Mutational analysis of an antibody Fv against a DUF1330 protein

The target was a DUF1330 domain-containing protein from Sphingomonadales. The site was a largely helical surface, mixing acidic and nonpolar side chains, with an adjoining loop.

Target sequence: MTAYLIVTARIDDPDAFAAYVEAVQPLIAEHGGKLVGRGTPPVVLEGDWPWHTVGVLTFPSMEAAERFWHSPEYVEVKKLREGNSQFQVLLAQANA

Starting Fv: VH: QVQLQQSRAELARPGASVKMSCKASGYNSNKWGKQWVKQRPGQALEWIGYIVPGIGFTKNNQKFKDKATLTADKSSSTAYMQLSSLTSDDSAVYYCARGHSLKTYWGQGTTLTVSS VL: DIVLTQSPAILSVTPGDSVSLSCRASQSISDYLHWYQQRSHESPRLLITYESNLNSGIPSRFSGNGSGTDFTLNINSVETEDFGMYFCQQNGYYPYTFGGGTKLEIK

All structures and binding outcomes were predictions from modeled interfaces, not measurements. Numbering runs sequentially along each chain. Binder residues are marked VH or VL, and unmarked residues belong to the target. Each round was built on and compared with the baseline, the best design so far.

1. Were the binder to take on VL Tyr96Trp, the predicted result would be a large improvement in binding. In CDR-L3, the tyrosine had rested against Pro26, whereas the tryptophan lay against Glu22, whose aliphatic stem may suit the broader ring. VH Lys59 also gained a salt bridge with Glu73, and VL Tyr94 reached Leu27. The mutation was carried forward.

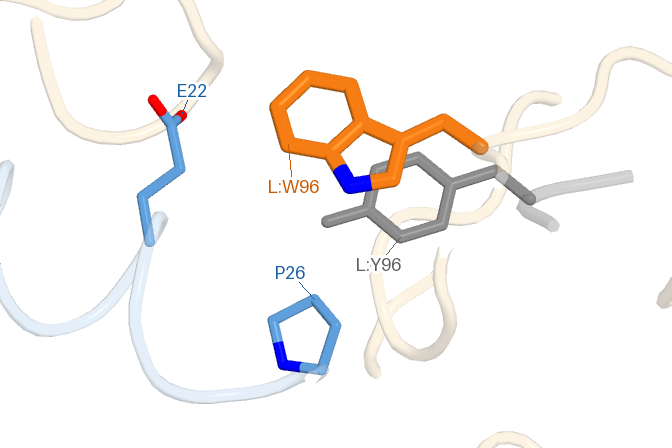
VL Tyr96Trp is shown with Glu22 and Pro26, with the old side chain gray, the new one orange and target residues blue. Dashes in these pictures mark polar contacts in a single prediction; some don't hold up in repeat predictions, and the text doesn't count them.

2. Modeling suggested that, with VH Tyr50Lys, Val52Ile and Lys59Gln, the binder lost much of its affinity. In CDR-H2, the tyrosine had hydrogen-bonded to Glu22 and contacted Ala23, the valine had met Leu80, and the lysine had paired with Glu30 and Glu73. The variant could not be placed reliably. Losing the ring and salt bridges was a plausible cause, but no mutation was isolated.

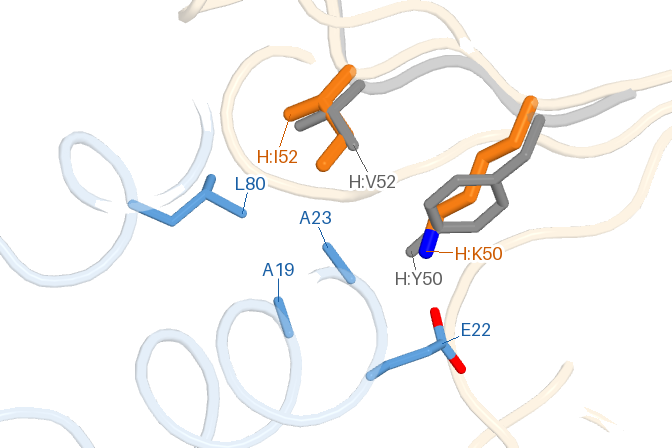
VH Tyr50Lys and Val52Ile are overlaid on the baseline pose with Ala19, Glu22, Ala23 and Leu80.

3. For VH Gly99Ser, VH Ser101Asn and VL Tyr93Pro, the model expected binding to fall. Both CDR-H3 positions still only grazed Glu22, the asparagine also brushing Ala18, and the CDR-L3 proline kept the contact with Ala29. Among several shifts elsewhere, VH Tyr50 lost its packing against Glu22 and VL Tyr94 its hydrogen bond to the Ala23 backbone, which may have outweighed the contacts gained.

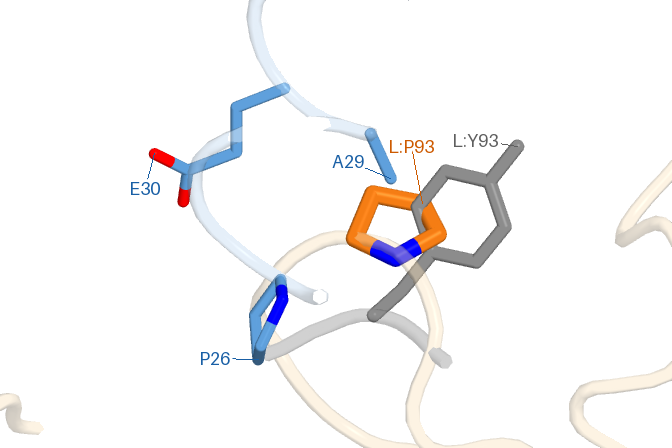
VL Tyr93Pro is shown with Pro26, Ala29 and Glu30.

4. For the VL Tyr32Thr variant, binding was expected to be on par with the baseline's. The CDR-L1 tyrosine had packed against Gln25 and hydrogen-bonded to it, while the shorter threonine scarcely reached Gln25 or Arg38. VL Tyr50 took up a hydrogen bond to Gln25, possibly compensating. The mutation was not kept.

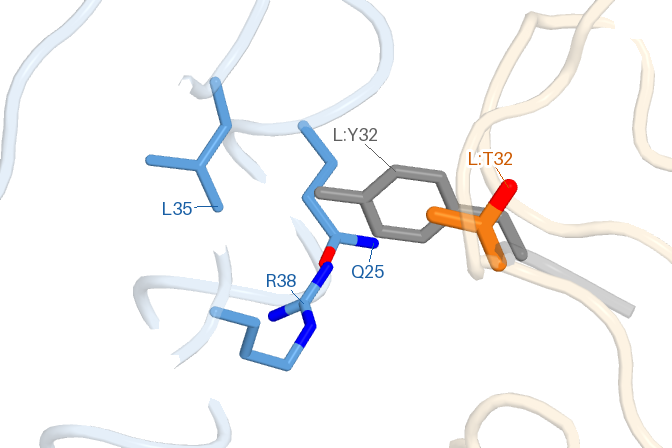
VL Tyr32Thr is shown with Gln25, Leu35 and Arg38.

5. With VH Leu102Thr, the binder was predicted to bind about as before. Neither side chain made a lasting target contact from this CDR-H3 position, which probably explained the tolerance of a smaller, polar residue. Leucine was retained.

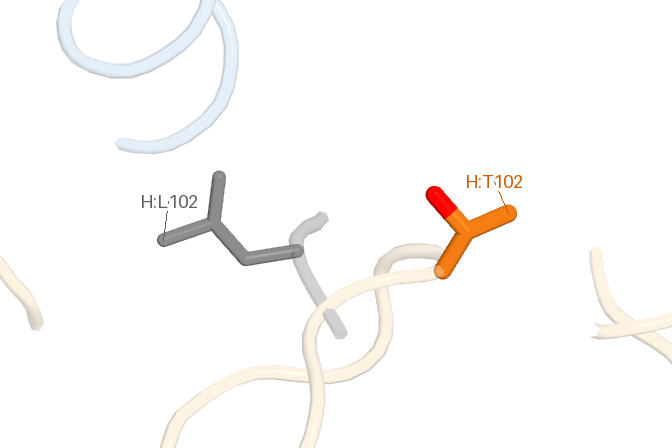
VH Leu102Thr is shown with the earlier binder overlaid on the new pose.

6. Were the binder to take on VL Gly92Lys, the modeled result would be weaker binding. The CDR-L3 glycine had skimmed Gln25, Pro26 and Ala29, and the lysine settled against Ala29. That contact did not explain the decline, though the loop may have needed glycine's compactness or flexibility.

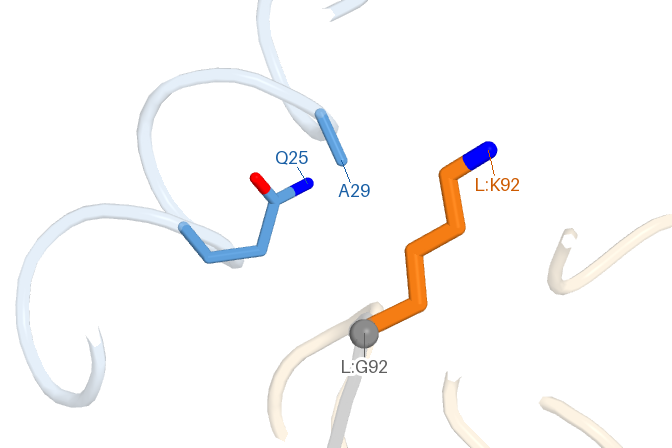
VL Gly92Lys is shown with Gln25 and Ala29.

7. Modeling suggested that, with VH Phe57Gln, Lys59Arg and Leu102Asp, affinity dropped sharply. The CDR-H2 phenylalanine had covered Glu73 and Val77, the lysine had bridged Glu30 and Glu73, and the leucine had lacked a stable partner. No dependable pose emerged. Removing an aromatic ring or adding a carboxylate near an acidic surface could have contributed, but the effects were not separable.

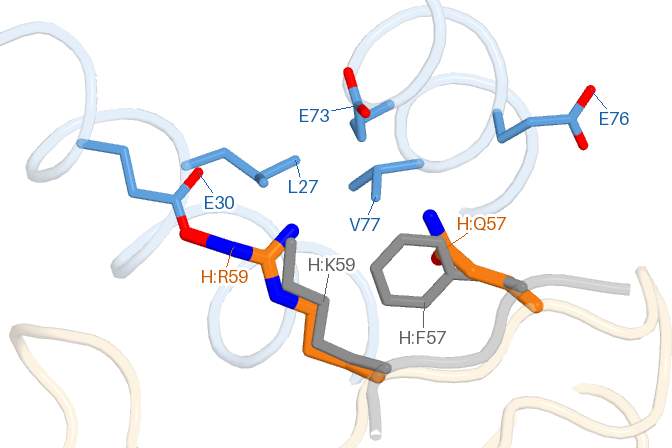
VH Phe57Gln and Lys59Arg are shown with Leu27, Glu30, Glu73, Glu76 and Val77.

8. For VH Ile55Ala, VH His100Lys and VL Tyr32His, the model expected binding to fall steeply. The isoleucine had leaned on Lys79 and Leu80, VH His100 had made a backbone hydrogen bond with Glu22, and the tyrosine had engaged Gln25. The new complex was too uncertain to assign contacts. Alanine probably gave up nonpolar packing, although it was not tested alone.

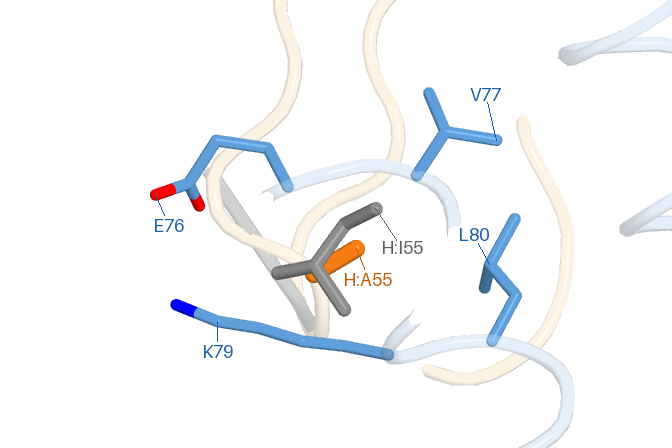
VH Ile55Ala is overlaid on the baseline pose with Glu76, Val77, Lys79 and Leu80.

9. With VH Leu102Pro, VL Asp31His and VL Asn91Arg, the binder was predicted to bind less readily. The CDR-L1 histidine gave up the aspartate's salt bridge with Arg38. In CDR-L3, the arginine formed one with Glu22, replacing faint contacts with Gln25 and Pro26. The proline remained unengaged, while VH His100 gained contact with Ala18. The new ion pair apparently did not offset the combined cost.

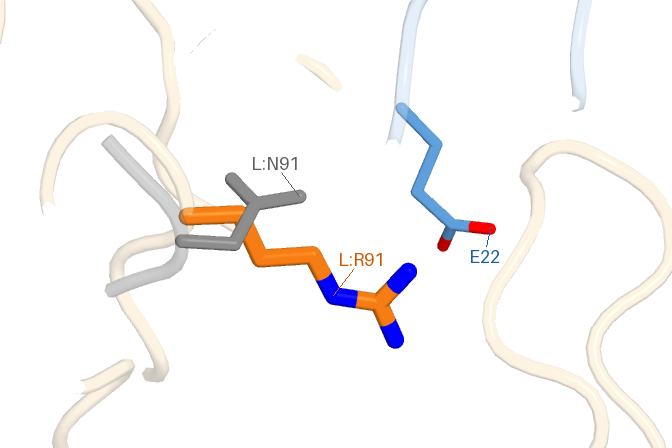
VL Asn91Arg is shown with Glu22.

10. For the VL Tyr32Glu variant, binding was expected to be weaker than the baseline's. Glutamate exchanged the tyrosine's contacts with Gln25 for a salt bridge with Arg38. Threonine had shed those contacts without penalty in round 4, but here VL Tyr50 supplied no replacement hydrogen bond. Desolvating the charge may have added to the cost.

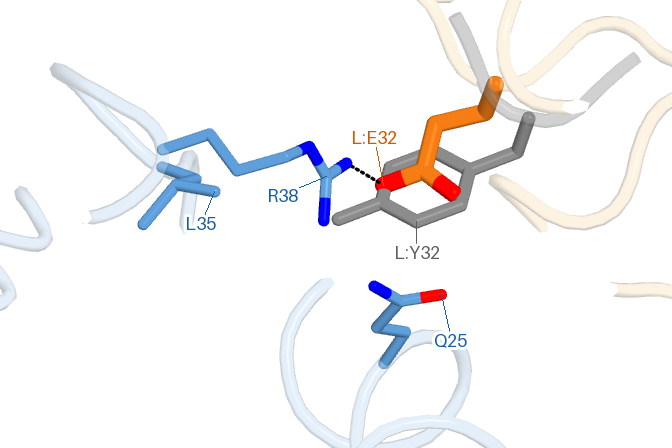
VL Tyr32Glu is shown with Gln25, Leu35 and Arg38.

11. Were the binder to take on VH Ile55Tyr, the computed result would be reduced binding. Tyrosine preserved the packing against Lys79 and Leu80 and added a hydrogen bond to Asn84, but its bulk appeared to shift the interface. Despite new contacts nearby, VH Trp32 lost Ala19, VH Tyr50 lost Ala23, and VH Lys59 lost its salt bridge with Glu73.

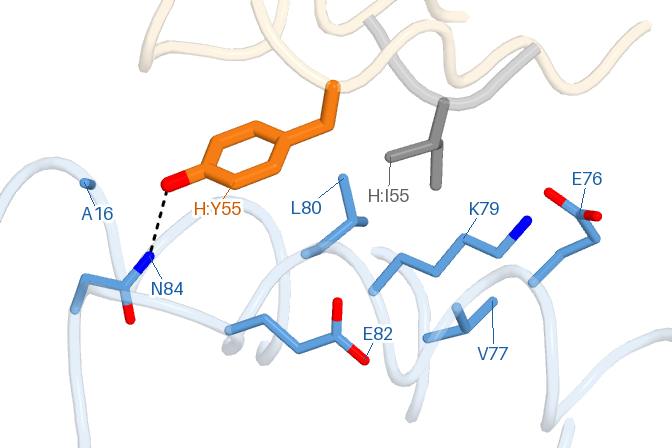
VH Ile55Tyr is shown with target residues including Lys79, Leu80 and Asn84.

12. Modeling suggested that, with VH Gly56Asp, the binder gained affinity. The CDR-H2 glycine had made no persistent contact, whereas aspartate packed against Glu76 and formed a backbone hydrogen bond with it. VH Ile55 additionally reached Glu76 and Val77, and VH Phe57 reached Leu27. This closer fit presumably outweighed repulsion between the neighboring carboxylates. The mutation joined the baseline.

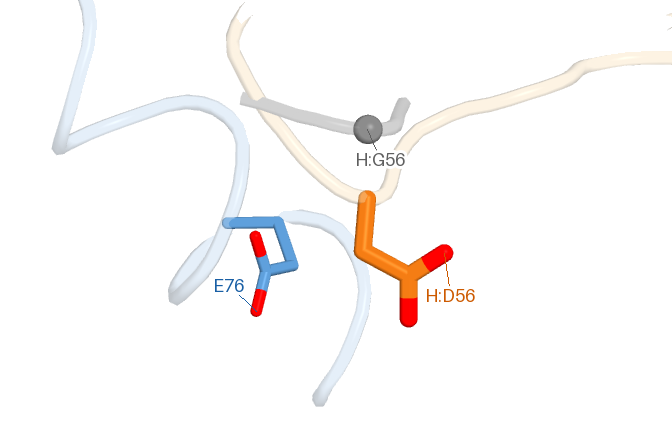
VH Gly56Asp is shown with Glu76.

13. For VH Lys103Gly, the model expected binding to fall sharply. Neither residue steadily contacted the target, yet VH Tyr50 lost its hydrogen bond to Glu22 and its packing against Glu22 and Ala23, while VL Tyr50 gained contact with Arg38. The effect was probably indirect, perhaps through a loosened CDR-H3.

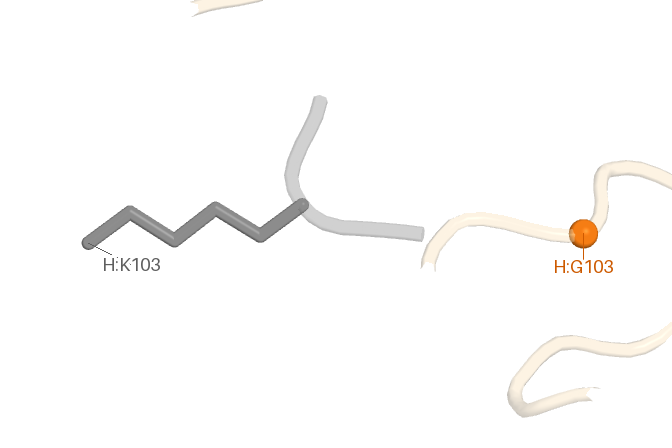
VH Lys103Gly is shown with the earlier binder overlaid on the new pose.

14. For the VH Ser29Phe variant, binding was expected to be weaker than the baseline's. This CDR-H1 position had no consistent target partner with either the small polar side chain or the aromatic one, so the contacts left the result unexplained.

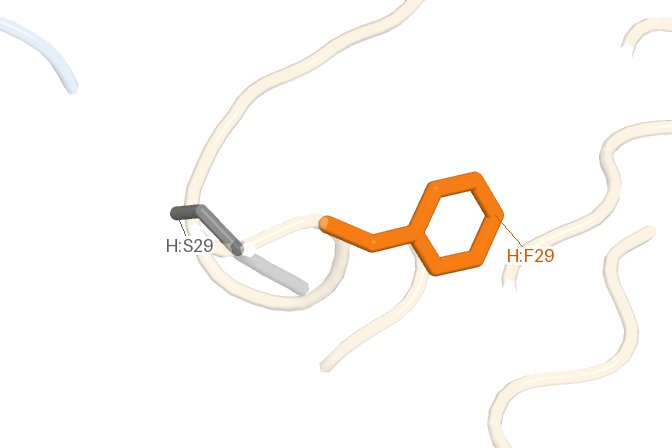
VH Ser29Phe is shown in close-up.

15. With VH Trp32Phe, VH Gly99Pro and VL Asp31Trp, the binder was predicted to bind more readily. The CDR-H1 phenylalanine kept contact with Asp15 and Ala19 and added Ala16. Proline pressed against Glu22, which glycine had only brushed, and may have stiffened CDR-H3. VL Asp31 had no stable partner in this baseline, whereas tryptophan spread across Leu35, Gly37 and Arg38. VH Leu102 also reached Pro14 and VL Glu51 paired with Arg38, although VH Ile55 lost Val77. The mutations were kept together, and none could be credited alone.

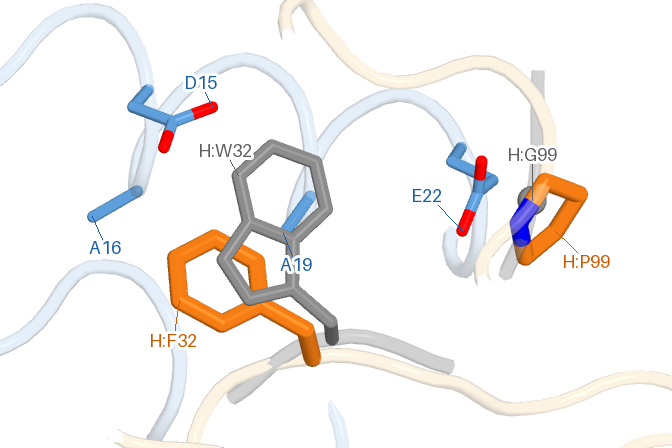
VH Trp32Phe and Gly99Pro are shown with Asp15, Ala16, Ala19 and Glu22.

The best design combined VH Trp32Phe, Gly56Asp and Gly99Pro with VL Asp31Trp and Tyr96Trp. Its interface was modeled with confidence, and its predicted binding was far stronger than the starting Fv's.

Final Fv: VH: QVQLQQSRAELARPGASVKMSCKASGYNSNKFGKQWVKQRPGQALEWIGYIVPGIDFTKNNQKFKDKATLTADKSSSTAYMQLSSLTSDDSAVYYCARPHSLKTYWGQGTTLTVSS VL: DIVLTQSPAILSVTPGDSVSLSCRASQSISWYLHWYQQRSHESPRLLITYESNLNSGIPSRFSGNGSGTDFTLNINSVETEDFGMYFCQQNGYYPWTFGGGTKLEIK

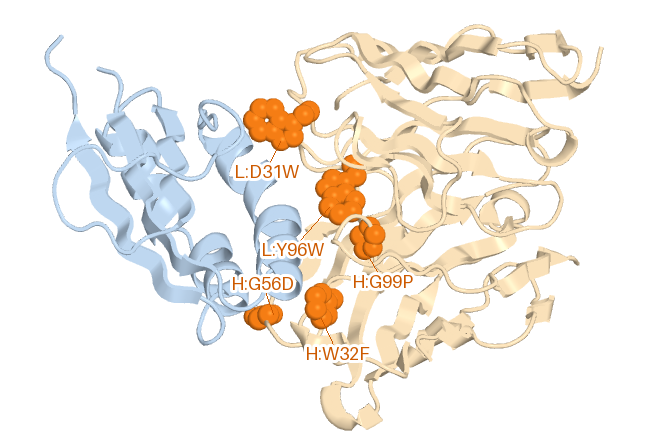
The final complex is shown with the target pale blue, the binder pale orange and mutated side chains as orange spheres.

Overall, the predictions favored surrounding Glu22 with rings and hydrogen bonds, supplied by VH Tyr50, VH Pro99, VL Trp96 and the CDR-H3 backbone. Aromatic side chains at VH 32 and VL 31, 93 and 94 covered the flanking surface, while VL 32 accepted tyrosine or threonine beside Gln25. Against the helix spanning Glu73 to Leu80, the favored design placed aliphatic residues at VH 52 and 55, aspartate at VH 56 and phenylalanine at VH 57, with VH Lys59 bridging Glu30 and Glu73.

The predictions disfavored the bulkier residues tried at VH 29, VH 55 and VL 92, glutamate at VL 32, glycine at VH 103, and combinations that stripped packing groups from CDR-H2. A new salt bridge or hydrogen bond did not ensure better predicted binding when established contacts were lost with it.